# Substitutions in a minibinder against a Pandoraea GAF domain-containing protein

The target is a GAF domain-containing protein from Pandoraea.

Target sequence: MNRRQFAFASAVSACTLVTRNGYADETAVAARRRLYHEDFAEALLSKIRQAASTTAAFQAWDAIVNPLLPFIHATALVCSASDASNATADRSPGDVRRVFSTVPTAYPVGGWKHLSGSDWAQHVLIEQKTLIASGQAPLKHFFPDYALLESLGVRTLVNIPIVVCRRTIGAFALLFDATEIDRAALAEVERLAPLMAGVFALGQGDAT

Starting binder sequence: MDVDDLSPEEQVDLAAKILRKFRKSLRKVPNLTEEDAKKILKKFKKKYKKVSGPRLTAFLFPIMDRQANRIVRQQRRRRR

In silico complex, binder last:
């Protein structure tokens, strides 16, 4: 038996089994994730370092991620700096401001949204979970601007929270024109999203 | 030429460029059929096999397959 081939295969299998029990094709999925994470993480970090502004850094994110998981529109929201410090169970963060948009005619940057107490804020900001709202009923439930989403052809909206030191500092919004999305690609995008945390933190600083 | 000598950033930029061109080619075809998608896939796989190396092609080609199939399904639904 070839020592090199055995050691390589064993390392991949062990890593996959520990982290991904219960899913079919765990070894193949893990191998694709490794390629995604290693190369895309390096590229994104280099582009963030070189970006002349937070907008340029979000544009680099969009350029890297959209080809892998083709959303029709994307935005980024920052939390208020005071809301970001409120990670206790008794507080309900809810002030968000858009700092990036690929569709500024419909979703302009700026302006604070006051979403405290909403099911959206509970799911995304407090529970710190990715939201996948697919179809009319979930979109209407979570998004007061459903009519605008419908007019843009949006069938699925994904929010990915950005969490640092147990605090939610912002979220991405990815808008899709289909009810079915590539969940394996979404999982890889979720793994890259934390690399943008510094960009979100700078965006918080721009808010009063 | 050993395309695997490309930096991670160069490989990601190339992958992104190829996928954008691929999607654009699919979106240009009204009422895209499976036969149309297979032709476009064959063209792209042939064109980029030489320049992408085995690591990047093993990454790209399954993504192209999934994205083509998804667009074909979307176009069928819209025709109804």
């Amino acid at each position: 038996m070839n020592r090199r081939q055995f050691a390589f295969a064993s390392a991949v299998s062990a890593c996959t089994l520990v982290t991904r029990n219960g899913y079919a094709d765990e070894t193949a999925v893990a191998a694709r994730r490794r390629l995604y994470h290693e190369d895309f993480a390096e590229a994104l970090l280099s582009k963030i370092r070189q970006a002349a502004s937070t907008t340029a850094a979000f544009q680099a994110w969009d350029a890297i991620v959209n080809p892998l998981l083709p959303f029709i529109h994307a935005t980024a929201l920052v939390c208020s700096a005071s809301d970001a410090s409120n990670a206790t169970a008794d507080r309900s963060p809810g002030d968000v401001r858009r700092v990036f948009s690929t569709v500024p005619t419909a979703y302009p940057v700026g302006g604070w949204k006051h979403l405290s107490g909403s099911d959206w804020a509970q799911h995304v900001l407090i529970e710190q979970k990715t939201l996948i709202a697919s179809g009319q009923a979930p979109l209407k439930h979570f998004f007061p601007d459903y009519a605008l989403l419908e007019s843009l052809g949006v069938r699925t909206l994904v929010n990915i929270p950005i969490v640092v030191c147990r605090r939610t500092i912002g979220a991405f919004a990815l808008l899709f024109d289909a009810t079915e999305i590539d969940r394996a690609a979404l999982a890889e995008v979720e793994r890259l999203a934390p690399l943008m945390a510094g960009v979100f933190a700078l965006g918080q600083g721009d808010a009063t | 030429m050993d395309v695997d000598d490309l930096s991670p950033e160069e490989q990601v930029d190339l992958a992104a460029k190829i996928l954008r061109k691929f999607r654009k080619s699919l979106r240009k075809v009204p009422n895209l059929t499976e036969e149309d998608a297979k032709k476009i896939l064959k063209k792209f796989k042939k064109k980029y096999k030489k320049v992408s190396g085995p690591r990047l092609t093993a990454f790209l080609f399954p993504i192209m397959d999934r994205q083509a199939n998804r667009i074909v399904r979307q176009q069928r639904r819209r025709r109804r």

All structures and outcomes here are computed predictions, and none comes from an assay.

1. R20E is a large predicted loss for binding relative to the starting design. In the binder's first helix, R20 hydrogen-bonds to the backbone of target A63 and rests against target P67, whereas E20 holds no stable contact. Glutamate is shorter and cannot donate a hydrogen bond to a backbone carbonyl, and its reversed charge may also suit this spot poorly. New contacts between binder Q11 and target Y36 do not compensate, so the starting design remains the current lead.

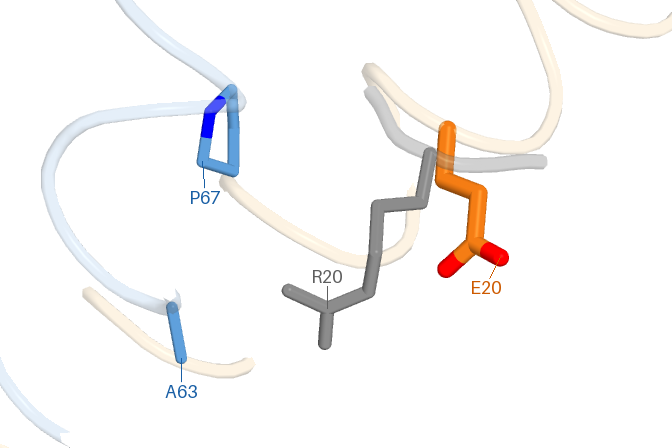
R20E near target A63 and P67, with the old side chain in gray, the new one in orange and target residues in blue. These views use one predicted model apiece and draw its polar contacts as dashes; the discussion ignores those that don't recur across predictions.

2. For the R23F variant, modelled binding falls far below that of the current lead. Both side chains lie against target P70 from helix 1, but with phenylalanine the binder shifts, and its R78 comes close to the like-charged target R155. The rigid ring may force a less favorable seating, with that repulsion adding to the cost.

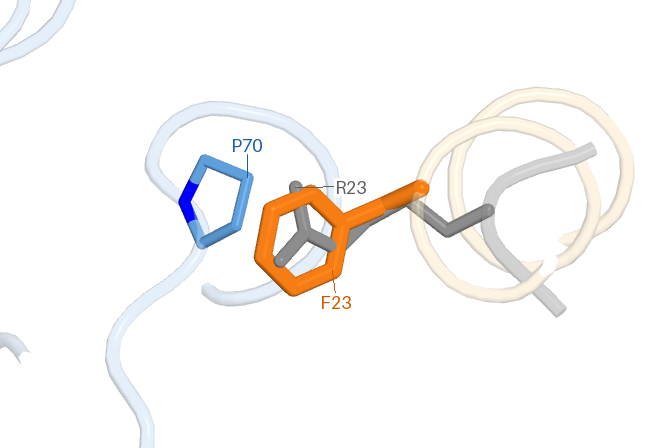
R23F beside target P70.

3. With E9W and V12N together, predicted engagement with the target fades sharply. In the current lead's first helix, E9 touches target A43, hydrogen-bonds to S46 and forms a salt bridge with K47, while binder V12 nestles against target D39, F40 and A43. The variant cannot be placed reliably on the target. Losing the charge pair or making a packed position polar could each be responsible, and this design does not separate them.

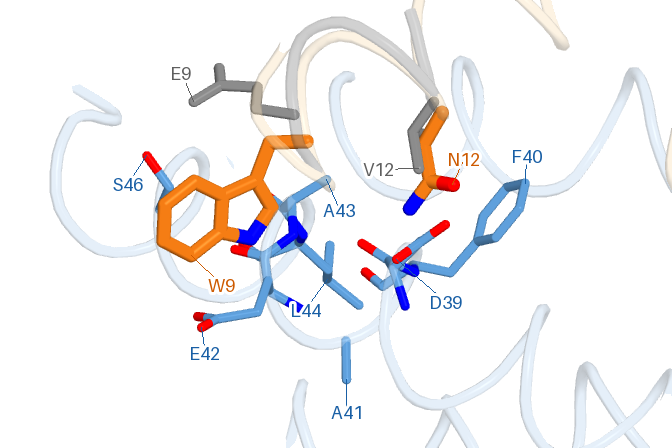
E9W and V12N, laid onto the earlier design's pose, with target D39, F40, A43, S46 and their neighbors.

4. Predicted affinity for the target improves after Q11R. The original Q11, in helix 1, has no lasting contact with the target, while R11 forms a salt bridge with target D39. The longer, positive side chain probably helps by reaching an acidic partner from a position that had no contact to lose. This design becomes the current lead, and Q11R is carried forward.

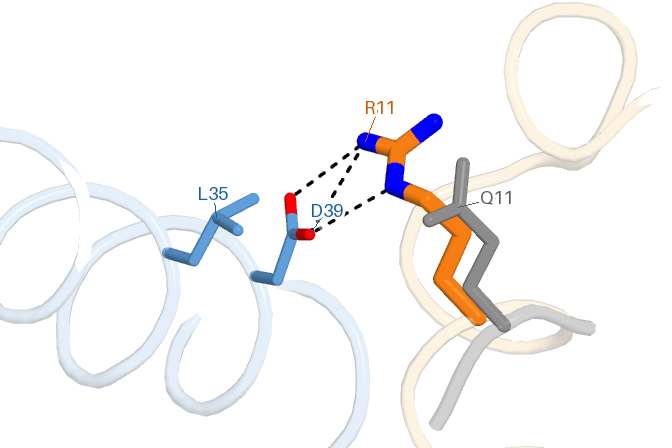
Q11R with target L35 and D39.

5. R77Y is predicted to be binding-neutral. Near the end of binder helix 3, R77 makes a salt bridge with target E180, and tyrosine gives it up without finding a steady partner. The bridge appears dispensable, as charge pairs near a helix end can be. The substitution is not kept.

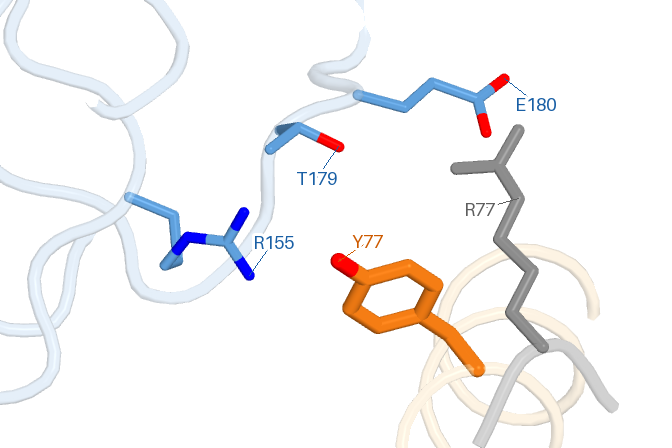
R77Y with target R155, T179 and E180.

6. For the R66H variant, the computed result is a large loss of binding relative to the current lead. R66, in helix 3, both lies against target D182 and forms a salt bridge with it. Histidine still touches D182, but it is shorter and mostly uncharged, and the bridge disappears. This suggests that the charge pair matters here far more than the one made by binder R77.

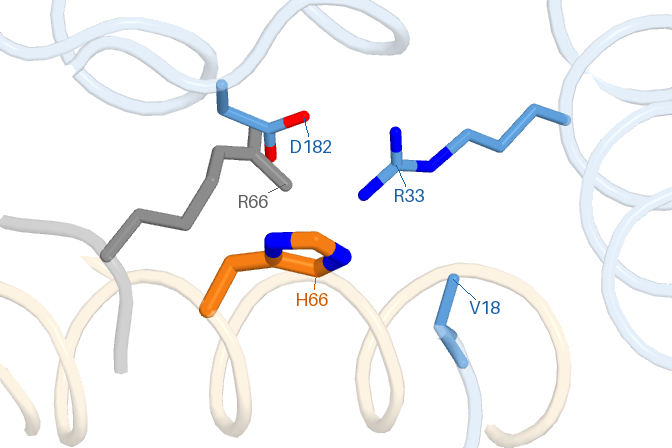
R66H with target V18, R33 and D182.

7. The P8K and R70K variant's engagement with the target is expected to weaken. At the start of helix 1, K8 keeps proline's contacts with target D39 and E42 and adds a salt bridge to E42. In helix 3, K70 trades arginine's packing against target D182 for a hydrogen bond to the backbone of target E180. The cost could lie in that lost packing or in removing a proline that suits the start of a helix. Neither substitution is kept.

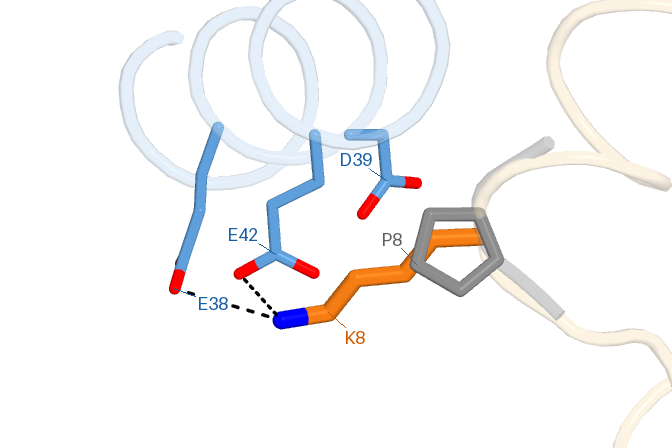
P8K with target E38, D39 and E42.

8. Computed affinity after A16F is greatly reduced. The small A16 side chain in helix 1 sits against target P67, and with phenylalanine there the binder has no dependable bound arrangement. A plausible reading is that the bulky, rigid ring does not fit where the two proteins approach so closely.

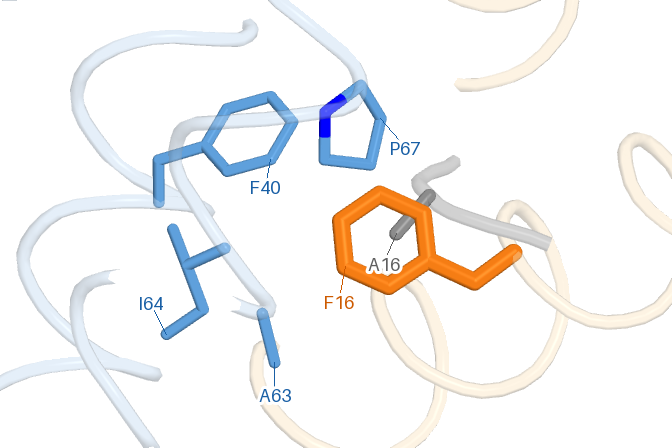
A16F with target F40, A63, I64 and P67.

9. R23H with R70M is a predicted gain for binding. H23 keeps the helix 1 contact with target P70, while M70 in helix 3 spreads across target E180, I181 and D182, where arginine touched only D182. The binder shifts, its R27 recovers a salt bridge with target D177 seen in the starting design, and its Q74 meets target A178. Methionine's broader packing is an attractive explanation, but neither substitution is tested alone. Both are carried forward in the new current lead.

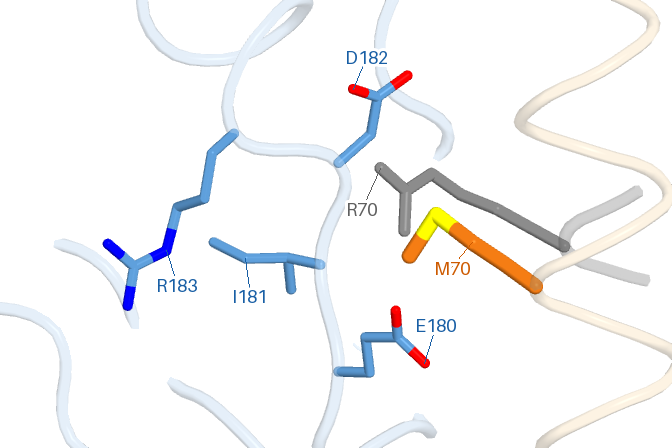
R70M with target E180, I181, D182 and R183.

10. For the A16L variant, modelled binding is on a par with the current lead. Leucine extends this helix 1 position's reach from target P67 to F40 and I64 as well. However, the binder shifts and its V12 loses contact with target I64, so the added packing may simply replace what is lost. Leucine seems to be accommodated where phenylalanine, in an earlier lead, was not. A16 stays.

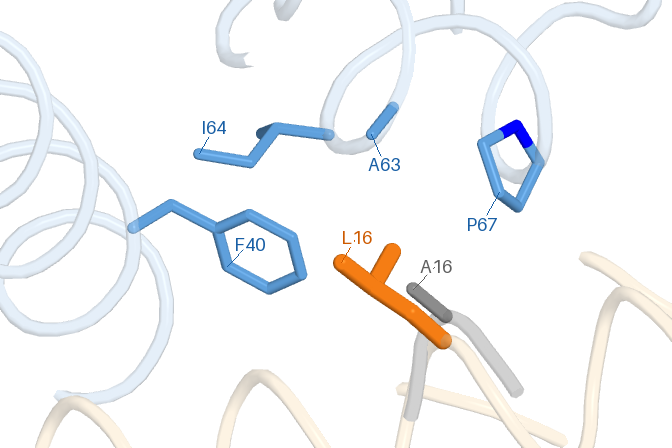
A16L with target F40, A63, I64 and P67.

11. With A16L and L56M, predicted engagement with the target remains steady. L16 touches target F40, I64 and L68 in addition to P67, and M56 in helix 3 lies against target Y36 as leucine did. Binder R11 gains a backbone hydrogen bond with target Y36 and binder R66 reaches target A184, but binder V12 again parts from target I64. The added contacts bring no net benefit, and the current lead is unchanged.

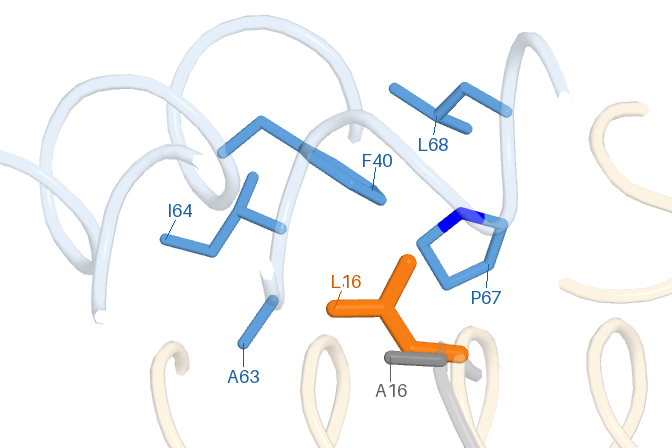
A16L with target F40, A63, I64, P67 and L68.

12. Expected affinity after D4E is unchanged. This residue lies in the loop before binder helix 1, and neither aspartate nor glutamate makes a persistent contact with the target. A substitution that preserves charge away from the interface presumably has little to act on, and D4 is retained.

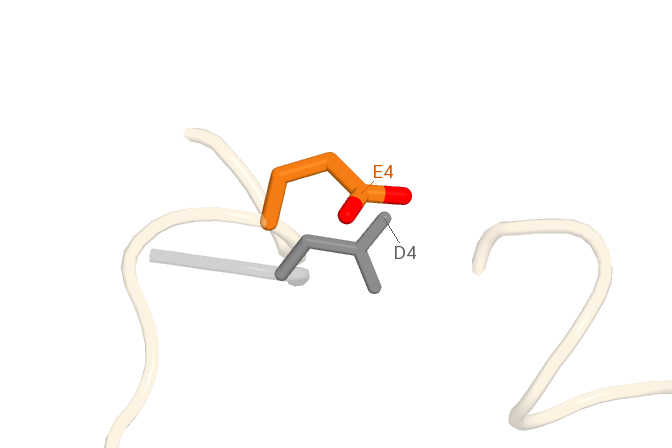
D4E, with no target residue close enough to be drawn.

13. A16L with R27K is binding-neutral in the prediction. L16 again adds target F40 and I64 to its P67 contact, and K27, further along helix 1, preserves the salt bridge with target D177. As the binder shifts, its V12 leaves target I64, and its E9 loses both the hydrogen bond to target S46 and its packing against K47. These gains and losses may cancel, and neither substitution is adopted.

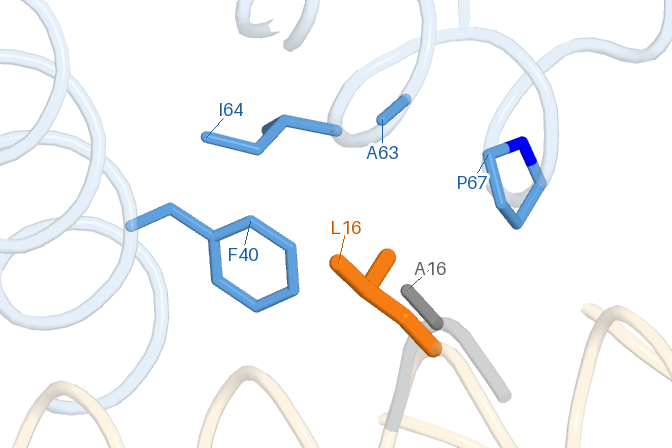
A16L near target F40, A63, I64 and P67.

14. For the R20K and L56M variant, computed binding comes out level with the current lead. K20 lacks arginine's hydrogen bond to the backbone of target A63 and only grazes target P67. The binder shifts, and M56 does not hold leucine's contact with target Y36. Since the A63 bond can go without a net penalty here, the large loss with R20E may owe more to the negative charge, although the two designs also differ elsewhere. The current lead stands.

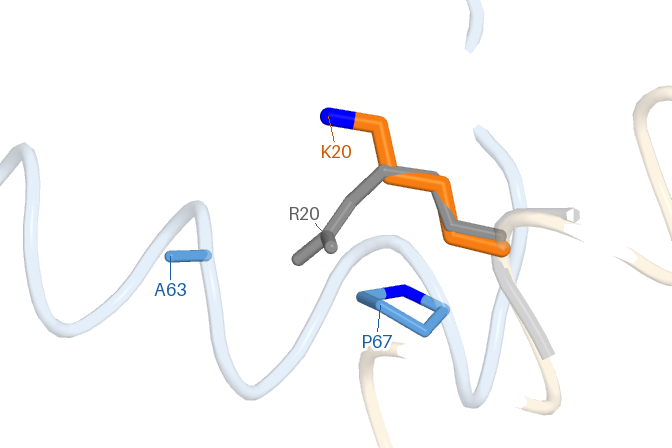
R20K with target A63 and P67.

15. The R27K variant's engagement with the target is predicted to hold steady. Lysine maintains the salt bridge from helix 1 to target D177 despite a shift in the binder's position. Together with design 13, this suggests that either positive side chain serves here. R27 is retained.

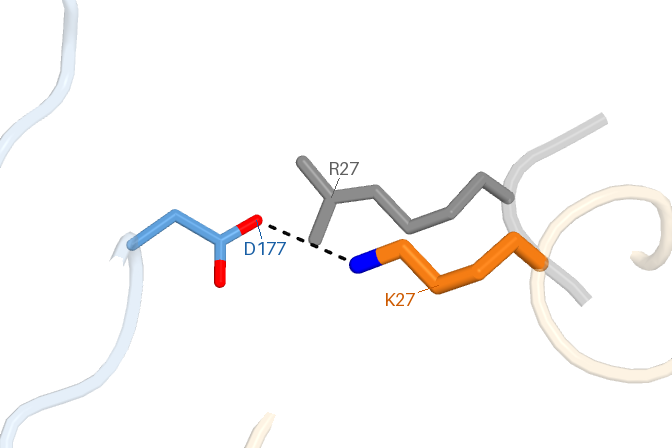
R27K with target D177.

16. Modelled affinity after I63V and Q67E, both in helix 3, is reduced. Valine loses the faint contact that I63 has with target L68. E67 still rests against target P70 but loses glutamine's hydrogen bond to the backbone of target P67. Backbone hydrogen bonds gained between binder R55 and L56 and target Y36 do not make up the difference. Replacing an amide donor with a carboxylate is a likely cause, though the smaller valine may contribute. Neither substitution is kept.

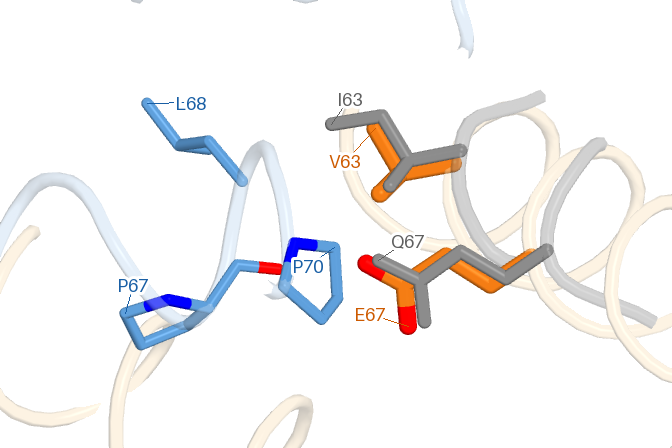
I63V and Q67E with target P67, L68 and P70.

The best design overall is design 9, which carries Q11R, R23H and R70M. It is predicted to bind far better than the starting design, and its interface is modelled with confidence.

Final binder sequence: MDVDDLSPEERVDLAAKILRKFHKSLRKVPNLTEEDAKKILKKFKKKYKKVSGPRLTAFLFPIMDRQANMIVRQQRRRRR

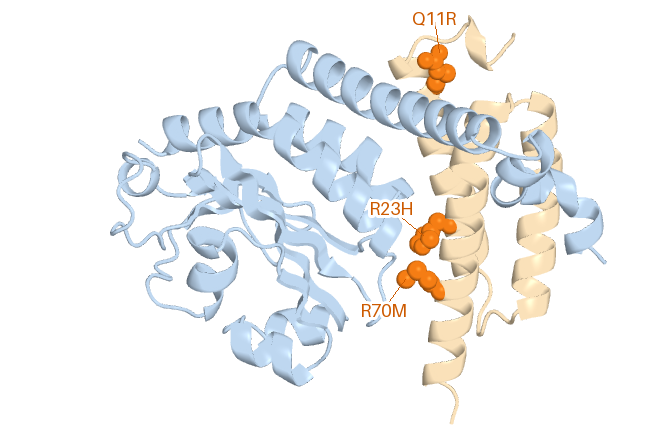
The whole final complex, with the target in pale blue, the binder in pale orange and the side chains that differ from the start as orange spheres.

The predictions favor a binder whose first and third helices cover the target's nonpolar patch and pair with the charges around it. Binder V12, A16, L19 and F59 together cover target Y36, F40, I64, P67 and L68, although L19 and F59 are never varied. Alanine is enough at binder position 16, where leucine is tolerated without benefit. Binder H23 against target P70 and binder M70 across target E180 to D182 are favored as a pair.

Among the polar contacts, the clearest predicted preferences are for binder R11 facing target D39 and binder R66 facing target D182. Arginine or lysine serves at binder position 27, opposite target D177, and apparently at position 20 too. Binder E9, paired with target K47, and binder Q67, bonded to the backbone of target P67, look worth preserving, though the evidence comes from double substitutions. Binder positions 4, 56 and 77 tolerate the replacements tried.

On the binder, the predictions argue against phenylalanine at 16 or 23, glutamate at 20 and histidine at 66, and against the combinations E9W with V12N, P8K with R70K, and I63V with Q67E. They favor adding a contact where the existing packing and the important charge pairs can survive it.